# Single-residue replacements in a nanobody against a Nudix hydrolase domain-containing protein

The target is a Nudix hydrolase domain-containing protein from Bacillota.

Target sequence: MKRDFAVAVKAIIVNKDKVLLLHRSKKEMESSYINRREPWDLPGGGLRFFENCPNGLLREIEEETGIIAKIIEPFNVYDVIKSNIHLTIITYICECDTYNVYLSSEHDAFYWLTLDEVRNSNIPKWLKREFEAALKKLK

Starting nanobody, numbered sequentially along the chain: QVQLVESGGGLVQPGRSLRLSCAASGYSISPYIMAWYRQAPGKQRELVASITSRGSTNYADSVKGRFTISRDNGKNTVYLQMNSLKPEDTAVYYCNVEGLNYWGQGTQVTVSS

A model of the two together, with the target as the first chain:
């Protein structure tokens, strides 16, 4: 049985008092063999073989959102382990100076959320905690 | 704060049409997924239709072909055109920004002969 390893990089992008949240398109969720159920997402994606984390992250952010971001620091590391793939995900805190977002076909909506909106949302608790920590850190 | 105000409900005979409106204030709806939900007495609130920022729509099976969701970002408003209404469409209809837990008072739609 084939078993692959991969690394993905994700961004918590902060602009002033807001964080960027994405919503995955229906087509993207249907084609995903890793996660078909969770529509809420962060900018980011898989690293290419010859690509380091910062370059891969900045590439994915620009491709998915049109944002030219500044990486502040790595924030969290976690894993998604399935029968045929072990995916390690590295989350970074990033900044930008625009609210303009131009989505790729992978996403069909974006949300700039304040801390109060994060708390009063239906997004997963783990994502709320990450957004809250990032917003507080960059005050 | 985000405020959503639904209007356009009423009492109508089966087979007739209604157009619901949802006016948003306090923020622009243009980047968001907007949705209509309904709740009949004694039942759970259910999704009726949604529309993405790019205009892609999704509908509950019970309303496909009869209801049309649309948006006018310039007026910060979402619409639900309800055609060929049936008694089982009777409910309070709510609009909502998908993913956010803000609900208005809703608008009553009653379909009765």
């Amino acid at each position: 049985m084939k078993r692959d390893f991969a690394v993905a990089v994700k961004a918590i992008i902060v602009n002033k008092d807001k964080v960027l949240l994405l919503h995955r398109s229906k087509k993207e969720m249907e084609s995903s063999y890793i996660n078909r159920r969770e529509p809420w997402d962060l900018p980011g994606g898989g690293l290419r073989f010859f690509e380091n984390c910062p370059n891969g992250l900045l590439r994915e952010i620009e491709e998915e959102t049109g944002i030219i971001a500044k990486i502040i620091e790595p924030f969290n590391v976690y894993d998604v382990i399935k029968s045929n793939i072990h995916l390690t995900i590295i989350t970074y805190i990033c900044e930008c100076d625009t609210y303009n977002v131009y989505l790729s076909s992978e996403h069909d909506a974006f949300y700039w959320l304040t801390l109060d909106e994060v708390r009063n949302s239906n997004i997963p608790k783990w994502l709320k905690r990450e957004f809250e920590a990032a917003l507080k850190k960059l005050k | 704060q985000v405020q959503l105000v639904e209007s356009g409900g009423g009492l109508v005979q089966p087979g007739r049409s209604l157009r619901l409106s949802c006016a948003a204030s306090g923020y622009s709806i243009s980047p968001y997924i907007m949705a209509w939900y309904r709740q009949a007495p004694g039942k759970q609130r259910e999704l009726v239709a949604s529309i993405t920022s790019r205009g892609s729509t999704n509908y509950a099976d019970s309303v496909k072909g009869r209801f049309t969701i649309s948006r006018d970002n310039g007026k910060n408003t979402v619409y639900l055109q309800m055609n060929s209404l049936k008694p089982e469409d009777t409910a309070v209809y709510y609009c909502n920004v998908e993913g956010l837990n803000y609900w208005g008072q809703g608008t009553q739609v009653t379909v009765s002969s």

All structures and changes in binding described here are computed predictions, not measurements.

## 1. G99T

Threonine replaces the nanobody's G99, a CDR3 residue whose backbone hydrogen-bonds to that of target N122. Predicted affinity falls sharply. The mutant cannot be placed reliably on the target, possibly because the loop cannot accommodate a branched side chain here.

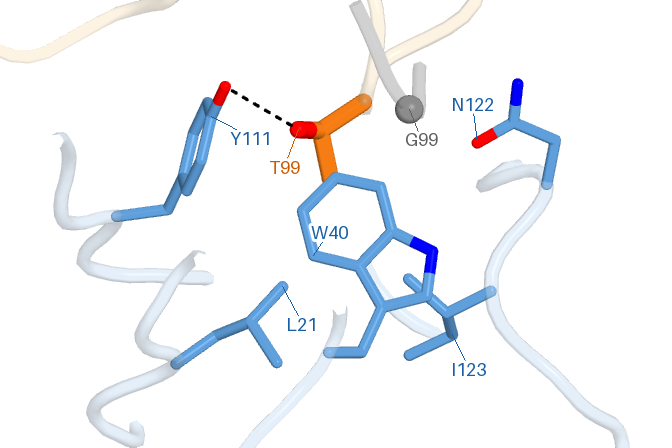
G99T with target L21, W40, Y111, N122 and I123, showing the old side chain in gray, the new one in orange and target residues in blue. Each close-up shows one of several predicted models, with close polar atoms joined by dashes; only those that persist from model to model count as bonds in the text.

## 2. G99N

The same glycine, with its backbone bond to target N122, becomes asparagine. This mutant is expected to be a much weaker binder than the parent. Its binding mode is uncertain. Asparagine can adopt some of glycine's unusual backbone conformations, so the side chain's bulk may be the obstacle.

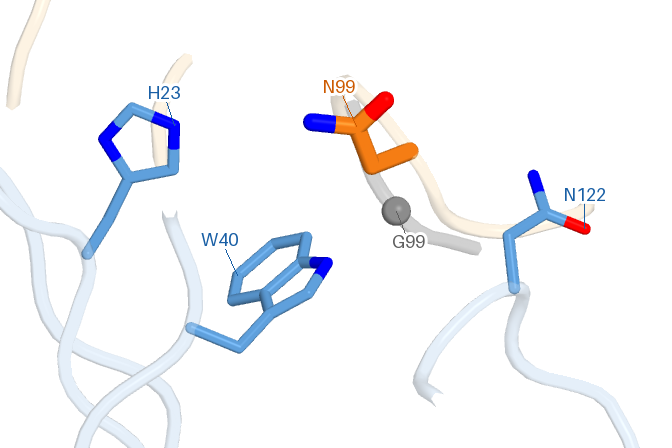
G99N with target H23, W40 and N122.

## 3. I33N

In CDR1, I33 rests against target H23 and A109 and hydrogen-bonds through its backbone to Y111. Its replacement by asparagine is predicted to diminish binding greatly. No dependable complex emerges, which suggests that this patch needs a nonpolar partner rather than an amide of similar size.

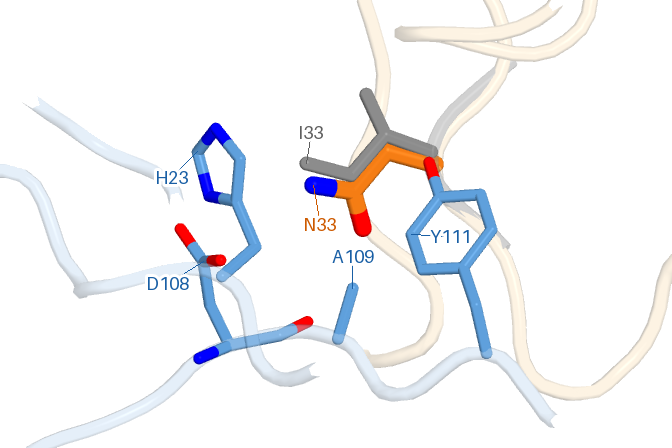
I33N laid onto the parent's pose, with target H23, D108, A109 and Y111.

## 4. N101G

Glycine replaces N101, a CDR3 residue linked backbone to backbone with target N120. The mutant is far inferior by the score, and its position on the target is unresolved. Glycine could make the same bond, so that contact does not explain the loss, although added loop flexibility might.

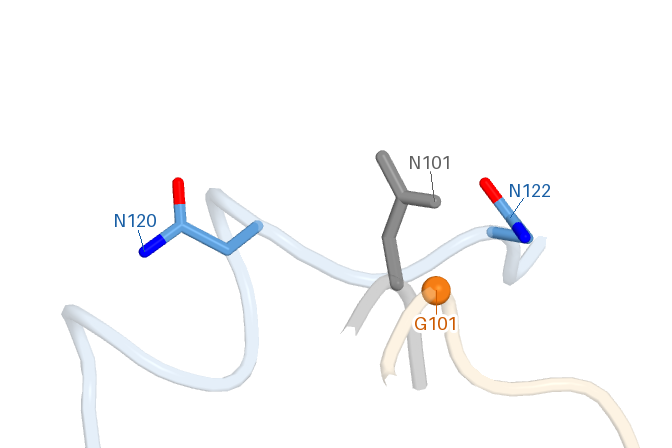
N101G with target N120 and N122.

## 5. L100Q

L100 in CDR3, which lies against target L113 and S121, becomes glutamine. Predicted affinity falls steeply, and the model gives no trustworthy arrangement of the two chains. A polar amide is probably a poor substitute in the hydrophobic contact between the two leucines.

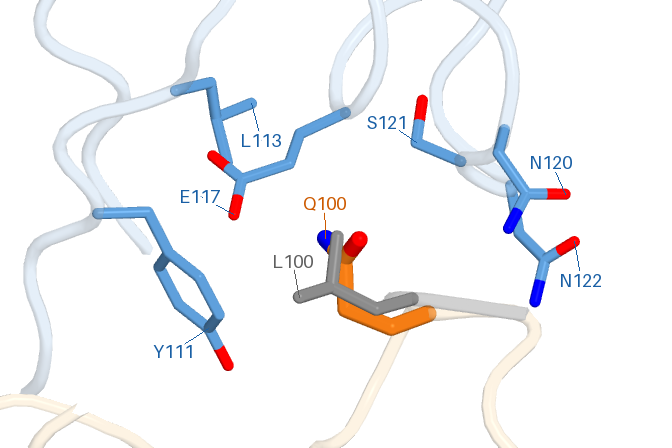
L100Q laid onto the parent's pose, with target Y111, L113, E117, N120, S121 and N122.

## 6. P31S

Serine replaces P31, a CDR1 residue that touches target F110 and shares a backbone hydrogen bond with it. The replacement is predicted to boost binding greatly, and this mutant becomes the parent. S31 keeps both contacts and adds a hydrogen bond to the F110 backbone, while the nanobody's S53 gains a backbone-to-backbone bond with target D108. The new hydroxyl, together with release from proline's rigid ring, may help both loops settle against this target strand.

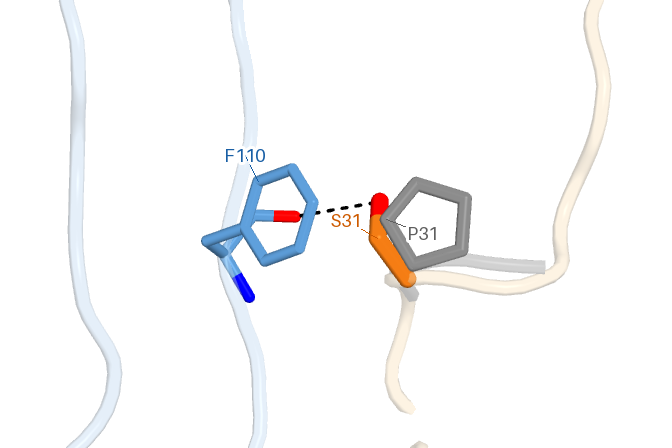
P31S with target F110.

## 7. T52Y

T52 in CDR2 sits against target D108 and is changed to tyrosine. This is expected to reduce affinity. Y52 still meets D108 but gains no other partner, so the contacts offer no clear cause. The ring may simply fit less well than compact threonine.

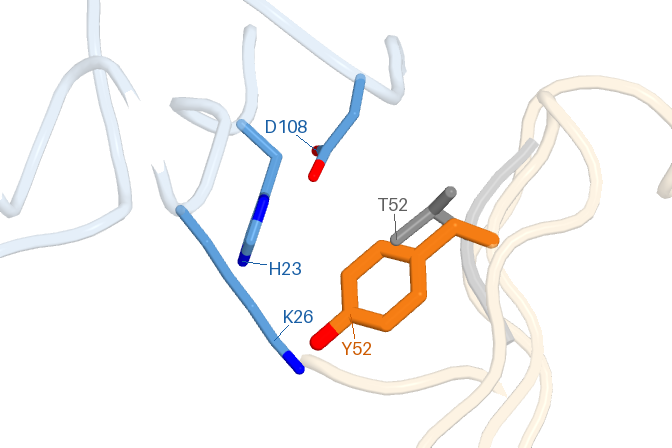
T52Y with target H23, K26 and D108.

## 8. S31Y

The parent's S31, which contacts target F110 and bonds to its backbone, becomes tyrosine. A much weaker binder is predicted. Y31 retains the packing and the backbone pairing, but the extra bond to F110 disappears, as does the backbone pairing of nanobody S53 with target D108. Both had arrived with serine, which supports the idea that its small size and short-reaching hydroxyl matter beyond the removal of proline.

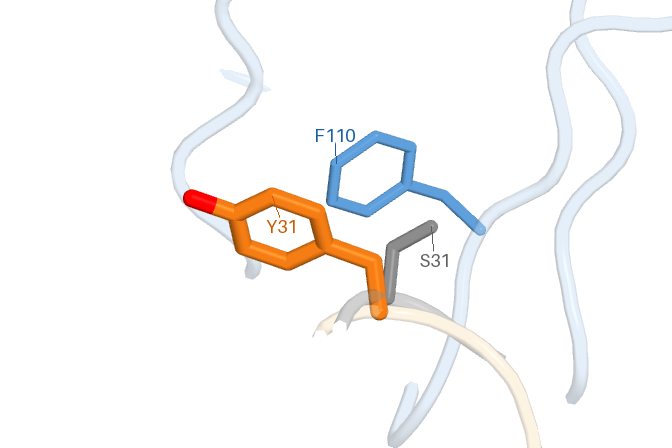
S31Y with target F110.

## 9. S53G

Glycine replaces S53, a CDR2 residue that bonds to the backbone of target D108 through both its main chain and its side chain. Predicted affinity is essentially unchanged, and the parent is retained. G53 keeps the main-chain bond. The neighboring R54 gains a backbone bond to target D108 and loses its bond to S104, so gains and losses may cancel.

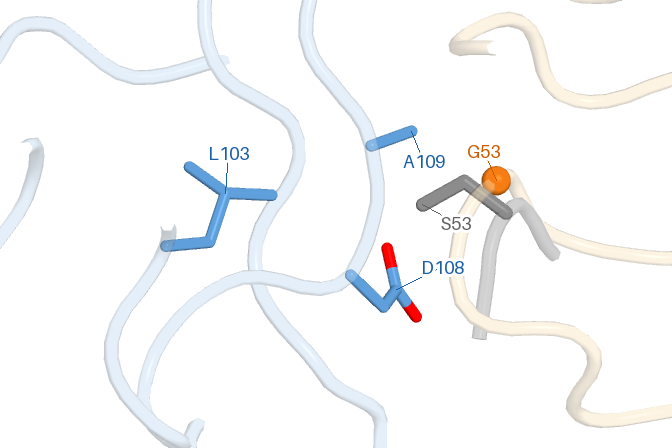
S53G with target L103, D108 and A109.

## 10. G99W

Tryptophan is placed at G99, the backbone partner of target N122. By the score, the mutant is far inferior to the parent. W99 keeps that bond and contacts target H23, P39, W40, Y111, N122 and I123. However, nanobody L100 leaves target S121, and N101 loses its backbone bond to target N120. The ring appears to gain its contacts by displacing the rest of CDR3.

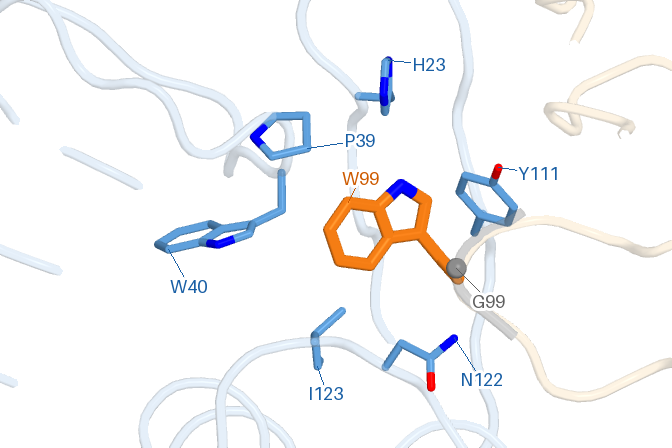
G99W with target H23, P39, W40, Y111, N122 and I123.

## 11. R54H

In the parent, R54 of CDR2 hydrogen-bonds to the backbone of target L103, S104 and H107 and leans on L103 and D108. Replacement by histidine is predicted to diminish binding. H54 only grazes L103, H107 and D108, probably because it lacks the reach and multiple donors that let arginine engage this loop's carbonyl groups.

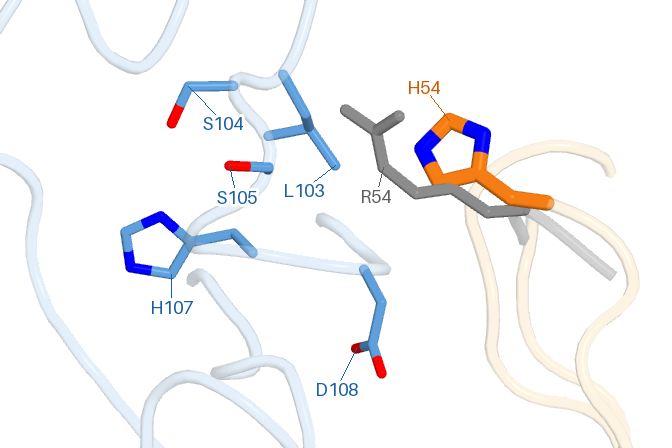
R54H with target L103, S104, S105, H107 and D108.

## 12. Y32H

Histidine replaces Y32, a CDR1 residue lying against target Y111. Predicted affinity rises, and the replacement is carried forward alongside P31S. H32 maintains the Y111 contact, while nanobody N101 loses its backbone bond to target N120. These contacts do not account for the gain, though the smaller ring may fit more comfortably.

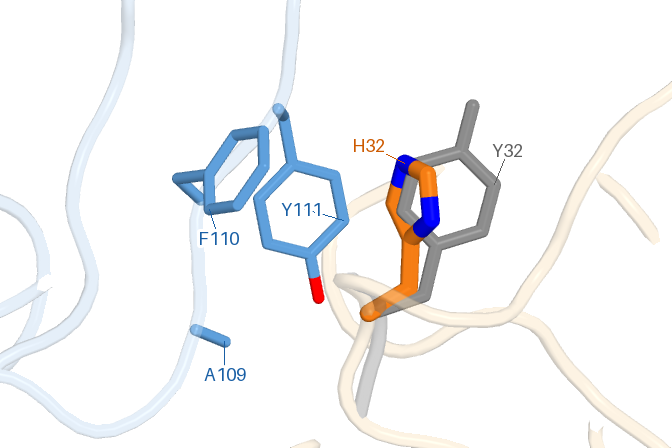
Y32H with target A109, F110 and Y111.

## 13. I33V

I33, which touches target H23 and A109 and bonds through its backbone to Y111, is shortened to valine. The mutant is expected to be a stronger binder and becomes the parent. V33 preserves the H23 contact and the Y111 bond but no longer reaches A109. A smaller side chain that remains nonpolar may relieve crowding.

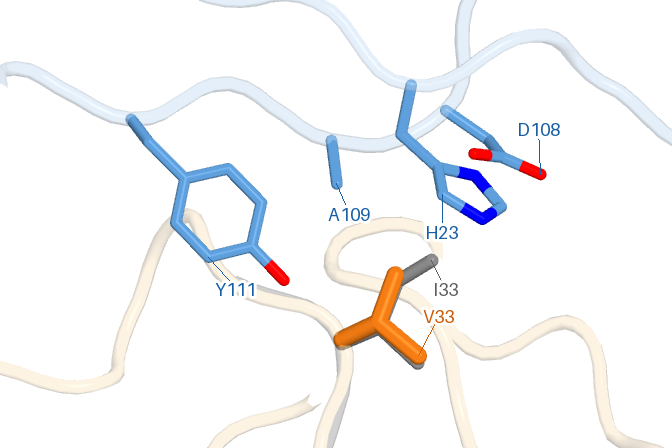
I33V with target H23, D108, A109 and Y111.

## 14. V33E

Glutamate replaces V33, which contacts target H23 and bonds to Y111. Predicted affinity falls by a wide margin, and no bound orientation can be assigned with confidence. As with asparagine, burying a polar group here is probably costly, and nearby target D108 may also repel the charge.

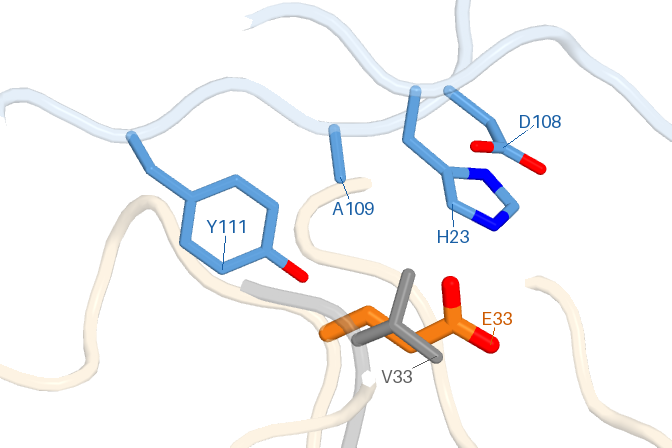
V33E with target H23, D108, A109 and Y111.

## 15. G99Q

G99, still paired with the backbone of target N122, becomes glutamine. This is expected to reduce affinity severely. Q99 keeps the pairing and touches target Y111. Nanobody N101 gains a bond to the backbone of target N120, but Y102 loses contact with target E117. Taken with the threonine, asparagine and tryptophan mutants, this suggests that a side chain at position 99 disturbs the seating of CDR3.

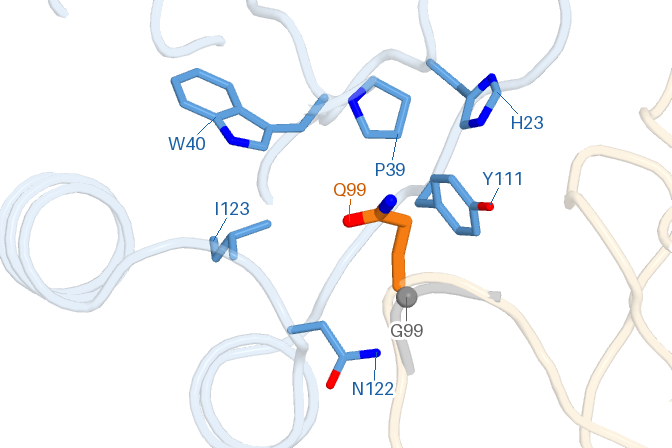
G99Q with target H23, P39, W40, Y111, N122 and I123.

## 16. Y102H

Y102 of CDR3 lies against target E117 and hydrogen-bonds to it. With histidine in its place, the mutant is inferior by the score. H102 makes no lasting contact with the target, presumably because the shorter side chain cannot span the gap.

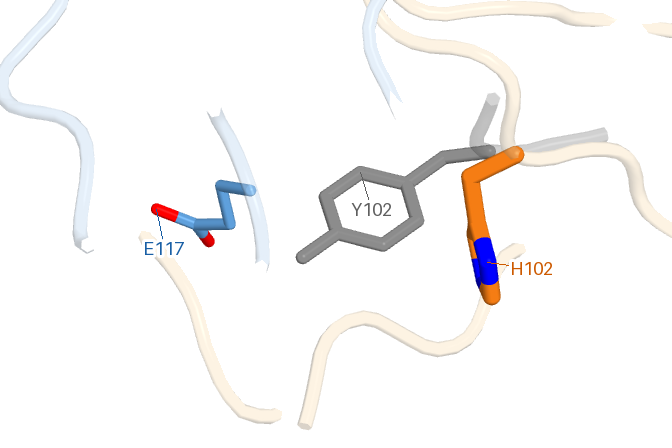
Y102H with target E117.

## 17. Y102F

Phenylalanine replaces Y102, removing the hydroxyl from the ring that contacts and bonds to target E117. Predicted affinity falls. F102 merely brushes E117, which implies that the hydroxyl both supplies the hydrogen bond and helps hold the ring in place.

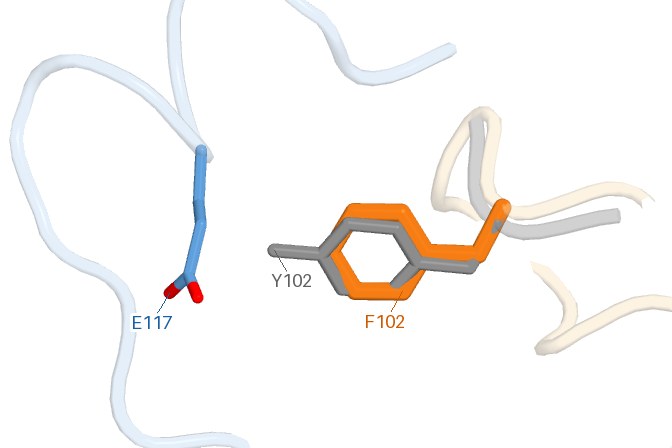
Y102F with target E117.

## 18. Y27R

Y27 in CDR1, which has only glancing contact with target Y111 and E117, becomes arginine. Binding is predicted to stay about the same, and the parent is kept. R27 forms a salt bridge with target E117 and bonds to the backbone of W112. Meanwhile, nanobody Y102 loses its hold on E117, and L100 loses contact with target Y111. The arginine seems to exchange one set of interactions for another of similar value.

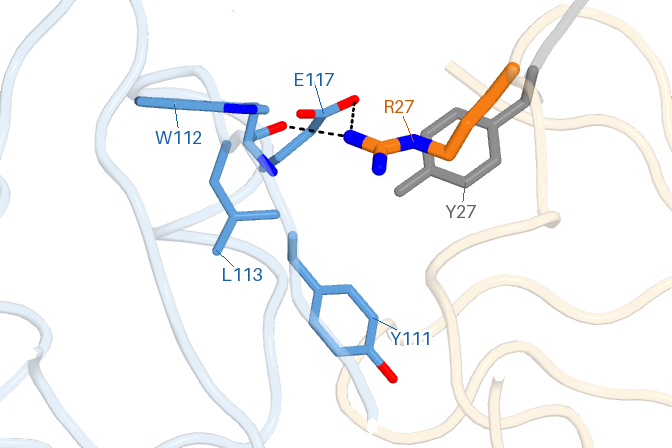
Y27R with target Y111, W112, L113 and E117.

## Final design and predicted preferences of the target

The best design carries P31S, Y32H and I33V. It is far superior to the starting nanobody by the score, and its interface is predicted with confidence.

Final sequence: QVQLVESGGGLVQPGRSLRLSCAASGYSISSHVMAWYRQAPGKQRELVASITSRGSTNYADSVKGRFTISRDNGKNTVYLQMNSLKPEDTAVYYCNVEGLNYWGQGTQVTVSS

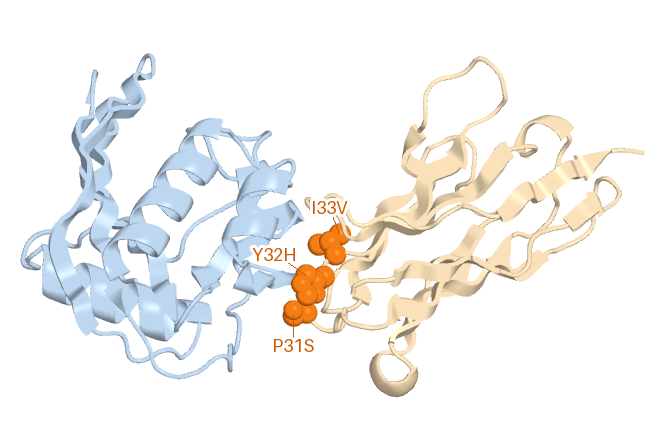
The final complex, with the target in pale blue, the nanobody in pale orange and side chains that differ from the start as orange spheres.

The predictions favor a binder that fits closely against the target strand from D108 to Y111, using backbone hydrogen bonds and compact side chains. In CDR1, they prefer serine at 31 to bond to the backbone of target F110, histidine at 32 against Y111, and a small nonpolar valine at 33 against H23. In CDR2, threonine is preferred to tyrosine at 52, serine and glycine serve about equally at 53, and a long donor such as arginine at 54 reaches the backbone of target L103 and S104.

In CDR3, E98 bonds through its backbone to target Y111, although its side chain is untested. The predictions favor glycine at 99 opposite target N122, hydrophobic leucine at 100 against Y111 and L113, asparagine over glycine at 101 beside N120, and tyrosine at 102, with its hydroxyl, for E117.

They disfavor every side chain tried at 99, polar replacements at 33 and 100, bulky rings at 31 and 52, and shorter residues at 54 and 102. New contacts that come at the expense of existing ones, even a salt bridge, need not improve predicted binding.